# Substitutions in an antibody Fv modelled against a Paenibacillus RNA-binding protein

The target was an RNA-binding protein from Paenibacillus, possibly a single domain of it.

Target sequence: MTDHHKFPLLAGSLSLDLVNTELVRRGRRYELLLTEADLLHWVDTMLGEGTLYKASLGSRSIQTEQEFQQVLEFRAIVREHFESIAAGEEIAEDFIALLERSIEKAPFQYKLLSGHLVPVPAGETAADVLIALAAYDALSLMAQSKLGTLKHCSNPDCVLLFMDDSGKRKWCSMKICGNRSKAARFKSQKSSNA

Starting Fv, with heavy chain (HC) and light chain (LC) each numbered sequentially: VH: EVQLVESGGGLVQPGGSLRLSCAASGFTLDFYRMHWVRQAPGKGLEWVAGIFAAGDKTYYADSVKGRFTISADTSKNTAYLQMNSLRAEDTAVYYCARMLSSSIRGMDYWGQGTLVTVSS VL: DIQMTQSPSSLSASVGDRVTITCRASQDISNRLAWYQQKPGKAPKLLISWASSLQSGVPSRFSGSGSGTDFTLTISSLQPEDFATYYCQQYNPTPLTFGQGTKVEIK

Predicted structure:
Amino acid sequence: MTDHHKFPLLAGSLSLDLVNTELVRRGRRYELLLTEADLLHWVDTMLGEGTLYKASLGSRSIQTEQEFQQVLEFRAIVREHFESIAAGEEIAEDFIALLERSIEKAPFQYKLLSGHLVPVPAGETAADVLIALAAYDALSLMAQSKLGTLKHCSNPDCVLLFMDDSGKRKWCSMKICGNRSKAARFKSQKSSNA
Amino acid sequence: EVQLVESGGGLVQPGGSLRLSCAASGFTLDFYRMHWVRQAPGKGLEWVAGIFAAGDKTYYADSVKGRFTISADTSKNTAYLQMNSLRAEDTAVYYCARMLSSSIRGMDYWGQGTLVTVSS
Amino acid sequence: DIQMTQSPSSLSASVGDRVTITCRASQDISNRLAWYQQKPGKAPKLLISWASSLQSGVPSRFSGSGSGTDFTLTISSLQPEDFATYYCQQYNPTPLTFGQGTKVEIK
Repeated sequence: MTDHHKFPLLAGSLSLDLVNTELVRRGRRYELLLTEADLLHWVDTMLGEGTLYKASLGSRSIQTEQEFQQVLEFRAIVREHFESIAAGEEIAEDFIALLERSIEKAPFQYKLLSGHLVPVPAGETAADVLIALAAYDALSLMAQSKLGTLKHCSNPDCVLLFMDDSGKRKWCSMKICGNRSKAARFKSQKSSNA
Repeated sequence: EVQLVESGGGLVQPGGSLRLSCAASGFTLDFYRMHWVRQAPGKGLEWVAGIFAAGDKTYYADSVKGRFTISADTSKNTAYLQMNSLRAEDTAVYYCARMLSSSIRGMDYWGQGTLVTVSS
Repeated sequence: DIQMTQSPSSLSASVGDRVTITCRASQDISNRLAWYQQKPGKAPKLLISWASSLQSGVPSRFSGSGSGTDFTLTISSLQPEDFATYYCQQYNPTPLTFGQGTKVEIK
């Protein structure tokens, strides 16, 4: 199951990419992170995309079921708040507080590496470090006023979230939902020929 | 699986004290608002106190301010209600309940309650 | 403090009836209203948040409406398992307040 699914939406935002490890197909919600190994694969994907720096993790890796469940819990909390914001609600003070508390568990040091200022969280576990980095990303989106551009995909069967910087984007990606909408509209125009 | 288990209820004389516990499992307690809600026999629901551990905030109903103290031990994933100077009108079943942010949803998980009886 | 007033305090109905319960807030609470169901000897169960958002696992015969000060819970076709007491609650700001409850009994 998990080996058949790649992560379909990669926005380059650690928090948003984490939330989008859940998706909906044909009215059913699919979990892309079924095991610790799936989470490690997602981390490798984030490293490969440049969304996550290797130096930020150091030698740490998710090792326990408890760490895995902590990451899934954090993802669920962030998704609830992102969906509320995408629906037009104000950012809750509770959300800011829990993100800041998550960073307090793995406070950042900084290193200059290859011209980039890289955060290095001082966490006890890989889960604490990953959660702190994702919390920092979410706070950074707030500070840049980018969370106001969050949208739910226009496909009613899609739970994916994306940031619409242009104001014109309707779908999470052309690859996933945009091409389906174009194909469905094209077939609808030919429905008399079926 | 999300579970909340209350304990510590019992019979106590007026002016006495009790400490209620709410053991949480299946979630990280300090990331949610945790509440105590009580129900006197044959009566409706009354909110008593709340804690948001991540924000270092506590909240109390006027009827219990100065007598009750809500707290949390994040290492035990447990919330507490210290009840002092108990009165007959504090007699109720006390429920622990979880709430994800005050702007998103109501109290989505409840324990089964613990009975506190304040009687001479 | 925000007072929540439910109406009626009790009602009798038959299986299949449409049941409507109202809740009035003493001041504007926007959409921060929840509905709960409570059966005898059991903890309350969340049915609706945001005045109208149905919780997962709650049957579609339950619906909520309203905003501001006036809110309604509707059961479109009452079932045997729906005989219970129903509470509304405003859940922001503190102090949190419940309505006095509405008991729905079998006729």

All structures and binding outcomes below came from computational prediction, and none was measured.

## HC S102R + I104V

Both positions lay in CDR-H3, where HC Ser102 grazed target Asp94 and HC Ile104 packed against target Glu80 and His81. Predicted affinity fell sharply relative to the starting design, which remained the incumbent. The variant could not be placed reliably on the target, so neither the bulky arginine nor the shorter valine could be singled out.

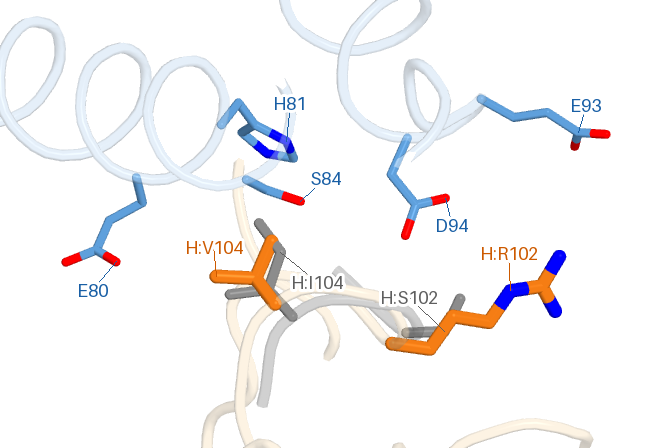
HC S102R + I104V near target Glu80, His81 and Asp94, with old side chains in gray, new ones in orange and target residues in blue. The close-ups each come from a single predicted structure, whose polar contacts are dashed; only those that persist from model to model count as bonds in the text.

## HC S102E + I104L

The same serine by target Asp94 and isoleucine on target Glu80 and His81 were replaced differently. The pair was beneficial for predicted binding, and this design became the incumbent.

HC Glu102 still only grazed Asp94, and HC Leu104 kept the isoleucine's partners. LC Trp50 gained packing on target Ser84, while HC Ala54 lost target Leu98. Leucine may have fitted the helix surface better, but the contacts did not clearly explain the gain.

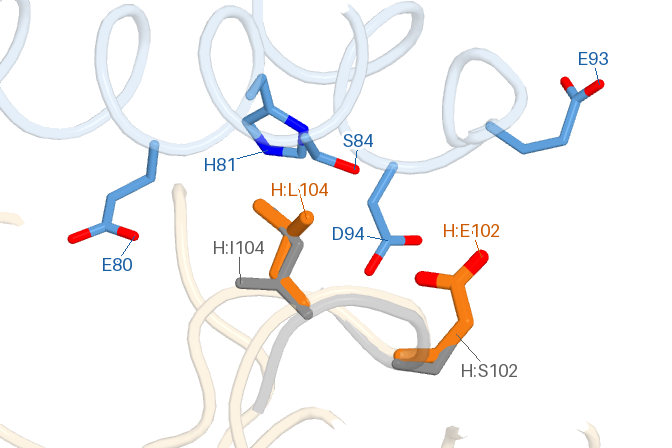
HC S102E + I104L with target Glu80, His81, Ser84, Glu93 and Asp94.

## HC F52N + L100Y

HC Phe52 in CDR-H2 rested on target Asp94 and Ala97, and HC Leu100 in CDR-H3 on target Ile77 and Glu80. These substitutions proved strongly detrimental in the model and were dropped. No dependable binding mode emerged. Asparagine may have removed useful nonpolar surface, or tyrosine may have crowded the helix.

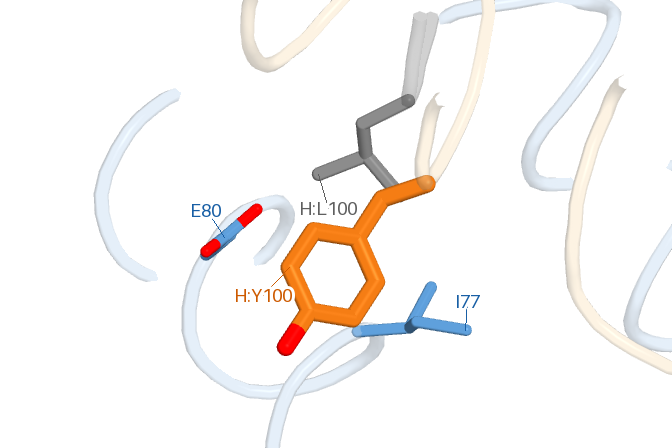
HC L100Y with target Ile77 and Glu80.

## HC S103T + R105P

In CDR-H3, HC Ser103 lay at the edge of target Ala92, and HC Arg105 formed a salt bridge with target Glu80. The variant was predicted to lose much affinity and did not replace the incumbent.

HC Thr103 packed on Ala92, but HC Pro105 made no stable target contact. HC Glu102 gained a hydrogen bond to the backbone of target Glu93 while approaching its like charge. The lost salt bridge was a plausible cause, as was proline's constraint on the loop.

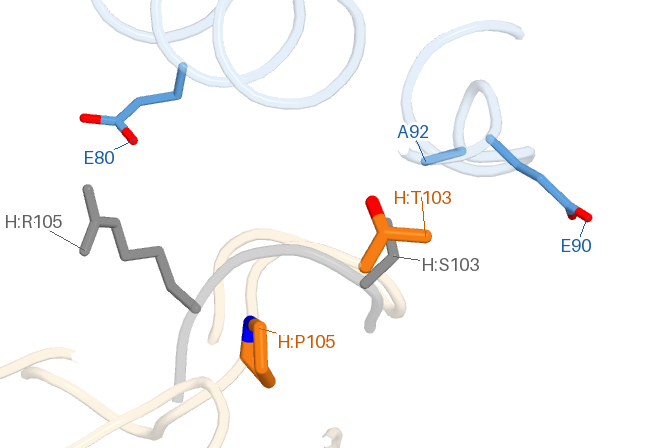
HC S103T + R105P with target Glu80, Glu90 and Ala92.

## HC R33H + LC S53R

HC Arg33 in CDR-H1 formed a salt bridge with target Asp94, whereas LC Ser53 in CDR-L2 had no consistent target contact. Computed affinity increased, and both substitutions were carried forward.

HC His33 hydrogen-bonded to Asp94, as now did HC Ser101 and the backbone of HC Glu102. HC Phe31 gained packing on target Glu73, and LC Arg53 still made no lasting contact. HC Leu100 lost target Ile77, LC Trp50 lost target Ser84, and LC Arg32 lost a salt bridge to target Glu89. The more compact histidine may have let CDR-H3 close around Asp94, although a contribution from the LC charge was not excluded.

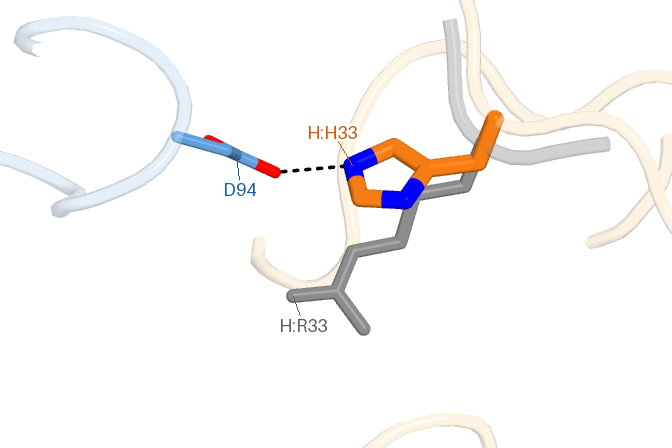
HC R33H with target Asp94.

## HC T28K + L104T

HC Thr28 in CDR-H1 hydrogen-bonded to target Glu73 through both backbone and side chain, and HC Leu104 packed on target Glu80 and His81. The pair was very harmful to predicted binding and was discarded.

HC Lys28 merely packed against Glu73, and HC Thr104 shifted to target Ser84 and Glu89. HC Ala53 and Ala54 lost contact with target Arg101. New interactions, including a salt bridge from HC Lys57 to target Asp94, apparently did not compensate. Lysine's complementary charge seemed a poor replacement for threonine's short-range hydrogen bonding.

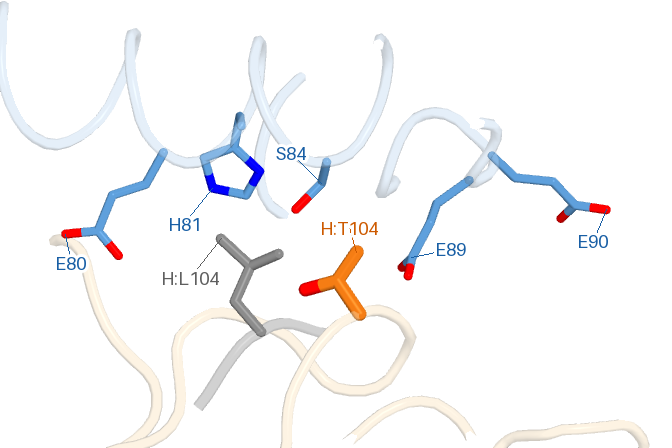
HC L104T with target Glu80, His81, Ser84, Glu89 and Glu90.

## HC F31W + L104Y

HC Phe31 in CDR-H1 packed on target Glu73, Ile77 and Leu98, while HC Leu104 lay on target Glu80 and His81. In the model, the combination was strongly detrimental, and the incumbent stood.

HC Trp31 added target Phe74 to its partners. HC Tyr104 left Glu80, spread over target His81, Ser84, Glu89 and Ala92, and hydrogen-bonded to the backbone of target Glu90. These broader contacts did not explain the loss, though the tyrosine may have been too large for leucine's site.

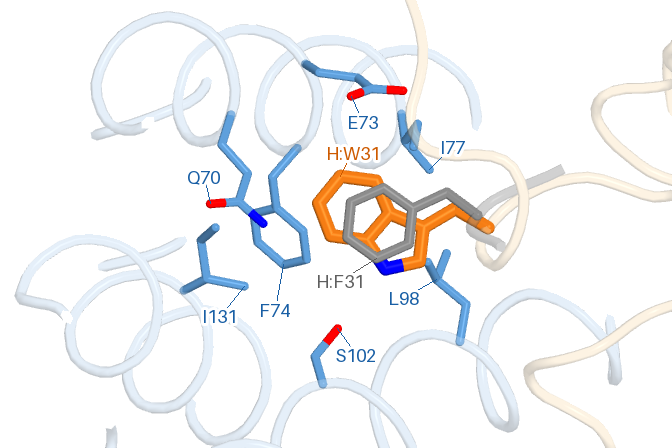
HC F31W with target Gln70, Glu73, Phe74, Ile77, Leu98 and Ile131.

## HC D56E + S101R

HC Asp56 in CDR-H2 formed a salt bridge with target Arg101, and HC Ser101 in CDR-H3 hydrogen-bonded to target Asp94. The variant was expected to lose considerable affinity and was not kept. Its position on the target was uncertain. Glutamate preserved the charge, so fitting arginine into a serine's space was the likelier difficulty.

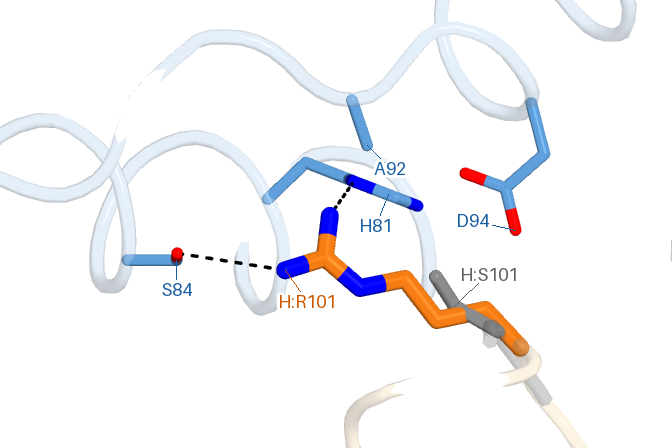
HC S101R with target His81, Ser84, Ala92 and Asp94.

## HC S103D + L104D

HC Ser103 lightly touched target Ala92 and Asp94, next to HC Leu104 on target Glu80 and His81. Predicted affinity dropped far below that of the incumbent, which was retained. The model found no convincing arrangement for the complex. Added carboxylates beside HC Glu102 would probably be repelled by this acidic surface, and leucine's nonpolar side chain was also gone.

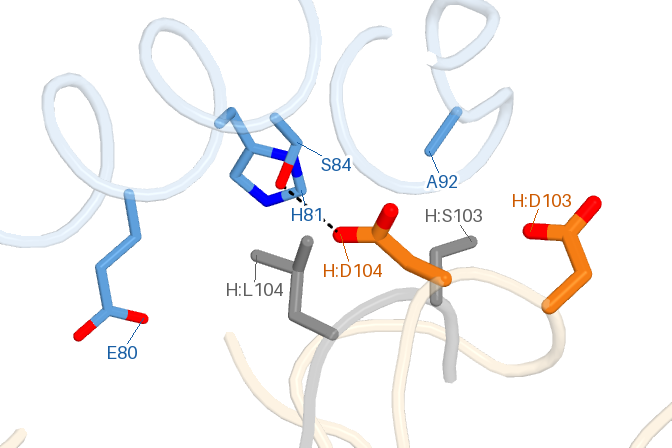
HC S103D + L104D with target Glu80, His81, Ser84 and Ala92.

## HC F31W + A53I

HC Phe31 again started on target Glu73, Ile77 and Leu98, and the backbone of HC Ala53 in CDR-H2 hydrogen-bonded to target Arg101. The pair benefited modelled binding and gave a new incumbent.

HC Trp31 kept those partners and also reached target Gln70, Phe74 and Ile131, whereas HC Ile53 only brushed Arg101. The salt bridge to Arg101 passed from HC Asp56 to HC Asp30. HC Phe52 regained target Ala97, and HC Leu100 regained Ile77. The larger indole probably filled a mostly hydrophobic patch more completely, which would implicate L104Y in the earlier loss with F31W. However, tryptophan was never tested alone.

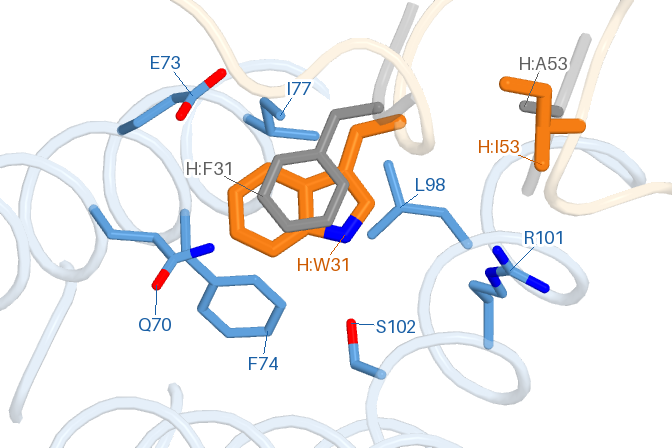
HC F31W + A53I with target Gln70, Glu73, Phe74, Ile77, Leu98 and Arg101.

## HC F27N + G55V

HC Phe27 in CDR-H1 made only marginal contact with target Glu73, as did HC Gly55 in CDR-H2 with target Ala97. The substitutions were detrimental to predicted binding and were set aside.

Both new residues stayed peripheral, while HC Tyr32 gained packing on Glu73 and HC Ala54 on Ala97. The contacts offered no explanation. The cost may have been internal, since a phenylalanine here commonly supports CDR-H1 and glycine permits turns that valine resists.

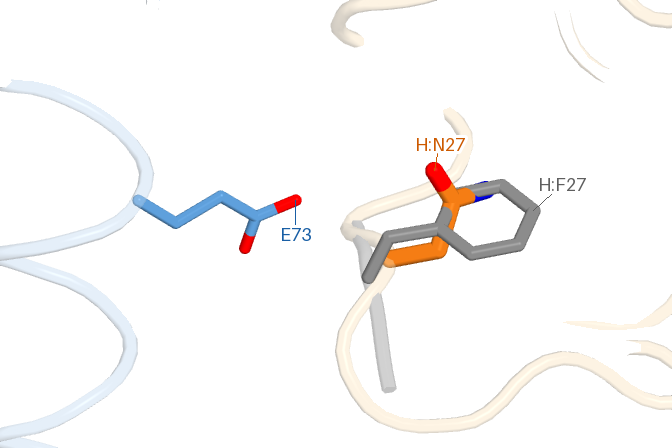
HC F27N with target Glu73.

## HC S101R + E102R

HC Ser101 and the backbone of HC Glu102 both hydrogen-bonded to target Asp94, with the glutamate side chain close to that like charge. The variant was predicted to bind far more weakly, leaving the incumbent unchanged.

HC Arg101 packed on target His81 and Ala92, and HC Arg102 scarcely reached Asp94. Neither formed a salt bridge. HC Asp30 gained one with target Lys105, and HC Phe52 lost target Ala97. Hydrogen-bond geometry at Asp94 appeared to matter more than opposite charge.

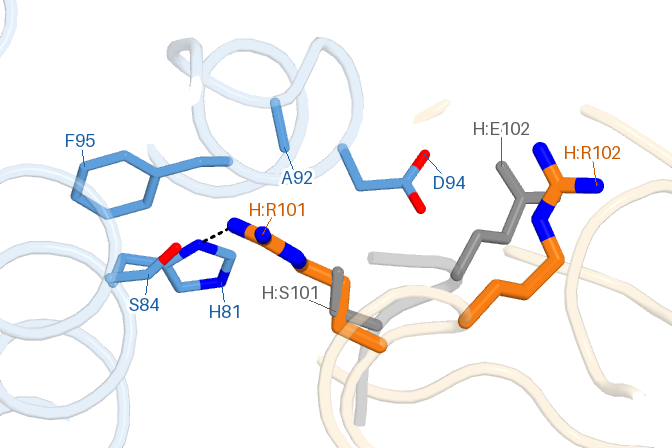
HC S101R + E102R with target His81, Ser84, Ala92, Asp94 and Phe95.

## HC I53L + S101I

HC Ile53 brushed target Arg101, and HC Ser101 hydrogen-bonded to target Asp94. Computed affinity decreased steeply, and the incumbent was kept.

HC Leu53 restored a backbone hydrogen bond to target Arg101, and HC Ile101 packed on target His81, Asp94 and Phe95. HC Lys57 gained a salt bridge to Asp94, but the hydrogen bonds from HC positions 101 and 102 disappeared, as did HC Phe52's contact with target Ala97. Nonpolar bulk against the carboxylate was probably a poor exchange for the hydroxyl.

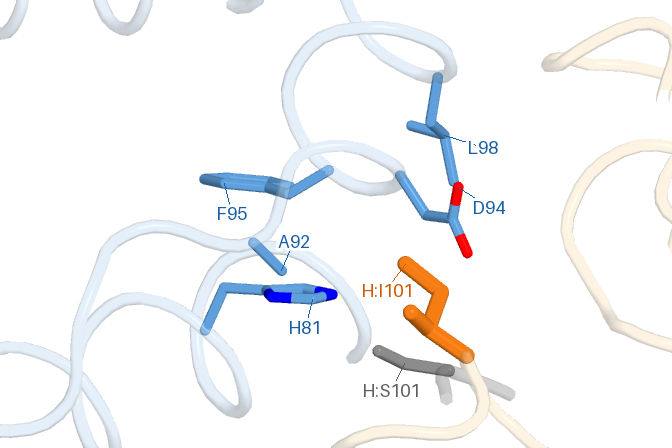
HC S101I with target His81, Ala92, Asp94, Phe95 and Leu98.

## HC Y32F + S101G

HC Tyr32 in CDR-H1 hydrogen-bonded to target Glu73 and packed on target Ile77, while HC Ser101 bonded to target Asp94. The pair was very harmful to predicted binding and was not adopted.

HC Phe32 kept Ile77 but lost the bond to Glu73, HC Gly101 hardly contacted Asp94, and HC Trp31 lost target Gln70. Salt bridges formed from HC Lys57 to target Glu93 and from LC Arg32 to target Glu89. They seemingly could not offset removing both hydroxyls, whose separate effects were unresolved.

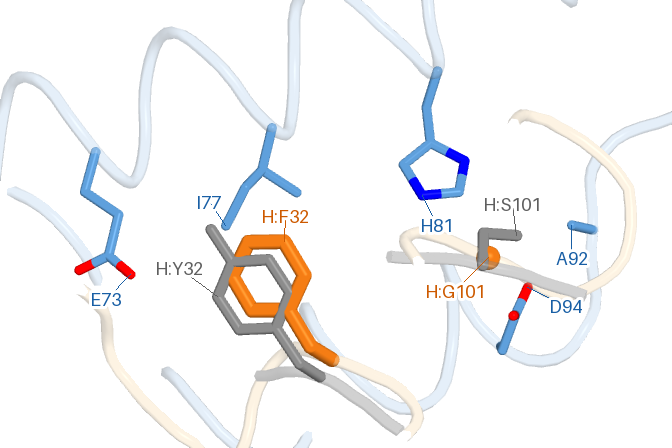
HC Y32F + S101G with target Glu73, Ile77, His81, Ala92 and Asp94.

## Final design

The best design carried HC F31W + R33H + A53I + S102E + I104L and LC S53R. It was predicted to bind far better than the starting Fv, with a confidently modelled interface.

Final sequences: VH: EVQLVESGGGLVQPGGSLRLSCAASGFTLDWYHMHWVRQAPGKGLEWVAGIFIAGDKTYYADSVKGRFTISADTSKNTAYLQMNSLRAEDTAVYYCARMLSESLRGMDYWGQGTLVTVSS VL: DIQMTQSPSSLSASVGDRVTITCRASQDISNRLAWYQQKPGKAPKLLISWASRLQSGVPSRFSGSGSGTDFTLTISSLQPEDFATYYCQQYNPTPLTFGQGTKVEIK

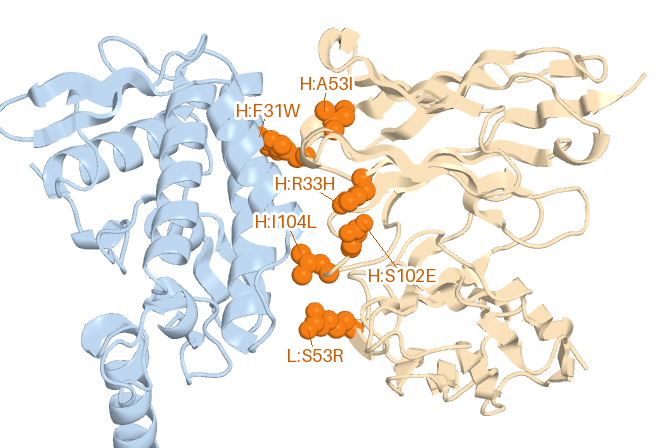
The final complex, with the target in pale blue, the binder in pale orange and side chains that differ from the start as orange spheres.

## What the predictions favored

The HC loops carried the interface across a largely helical, acidic surface. The predictions favored a large aromatic at HC 31, on the patch formed by target Phe74, Ile77, Leu98 and Ile131. They also favored keeping HC Phe52 on target Ala97, HC Leu100 on target Ile77 and Glu80, and a leucine-sized aliphatic residue at HC 104 on target Glu80 and His81.

The target's carboxylates were best served by well-placed hydrogen-bond donors: HC Thr28 and Tyr32 for Glu73, and HC His33, Ser101 and the backbone of Glu102 for Asp94. Salt bridges joined HC Arg105 to target Glu80 and HC Asp30 to target Arg101.

Every design that replaced HC Ser101 fared much worse in the predictions. So did those with arginine at HC 102, aspartates at HC 103 and 104, proline at HC 105, or valine, threonine or tyrosine at HC 104. Because all substitutions were made in pairs, these preferences were inferences, but extra contacts or opposite charge alone did not ensure better predicted binding.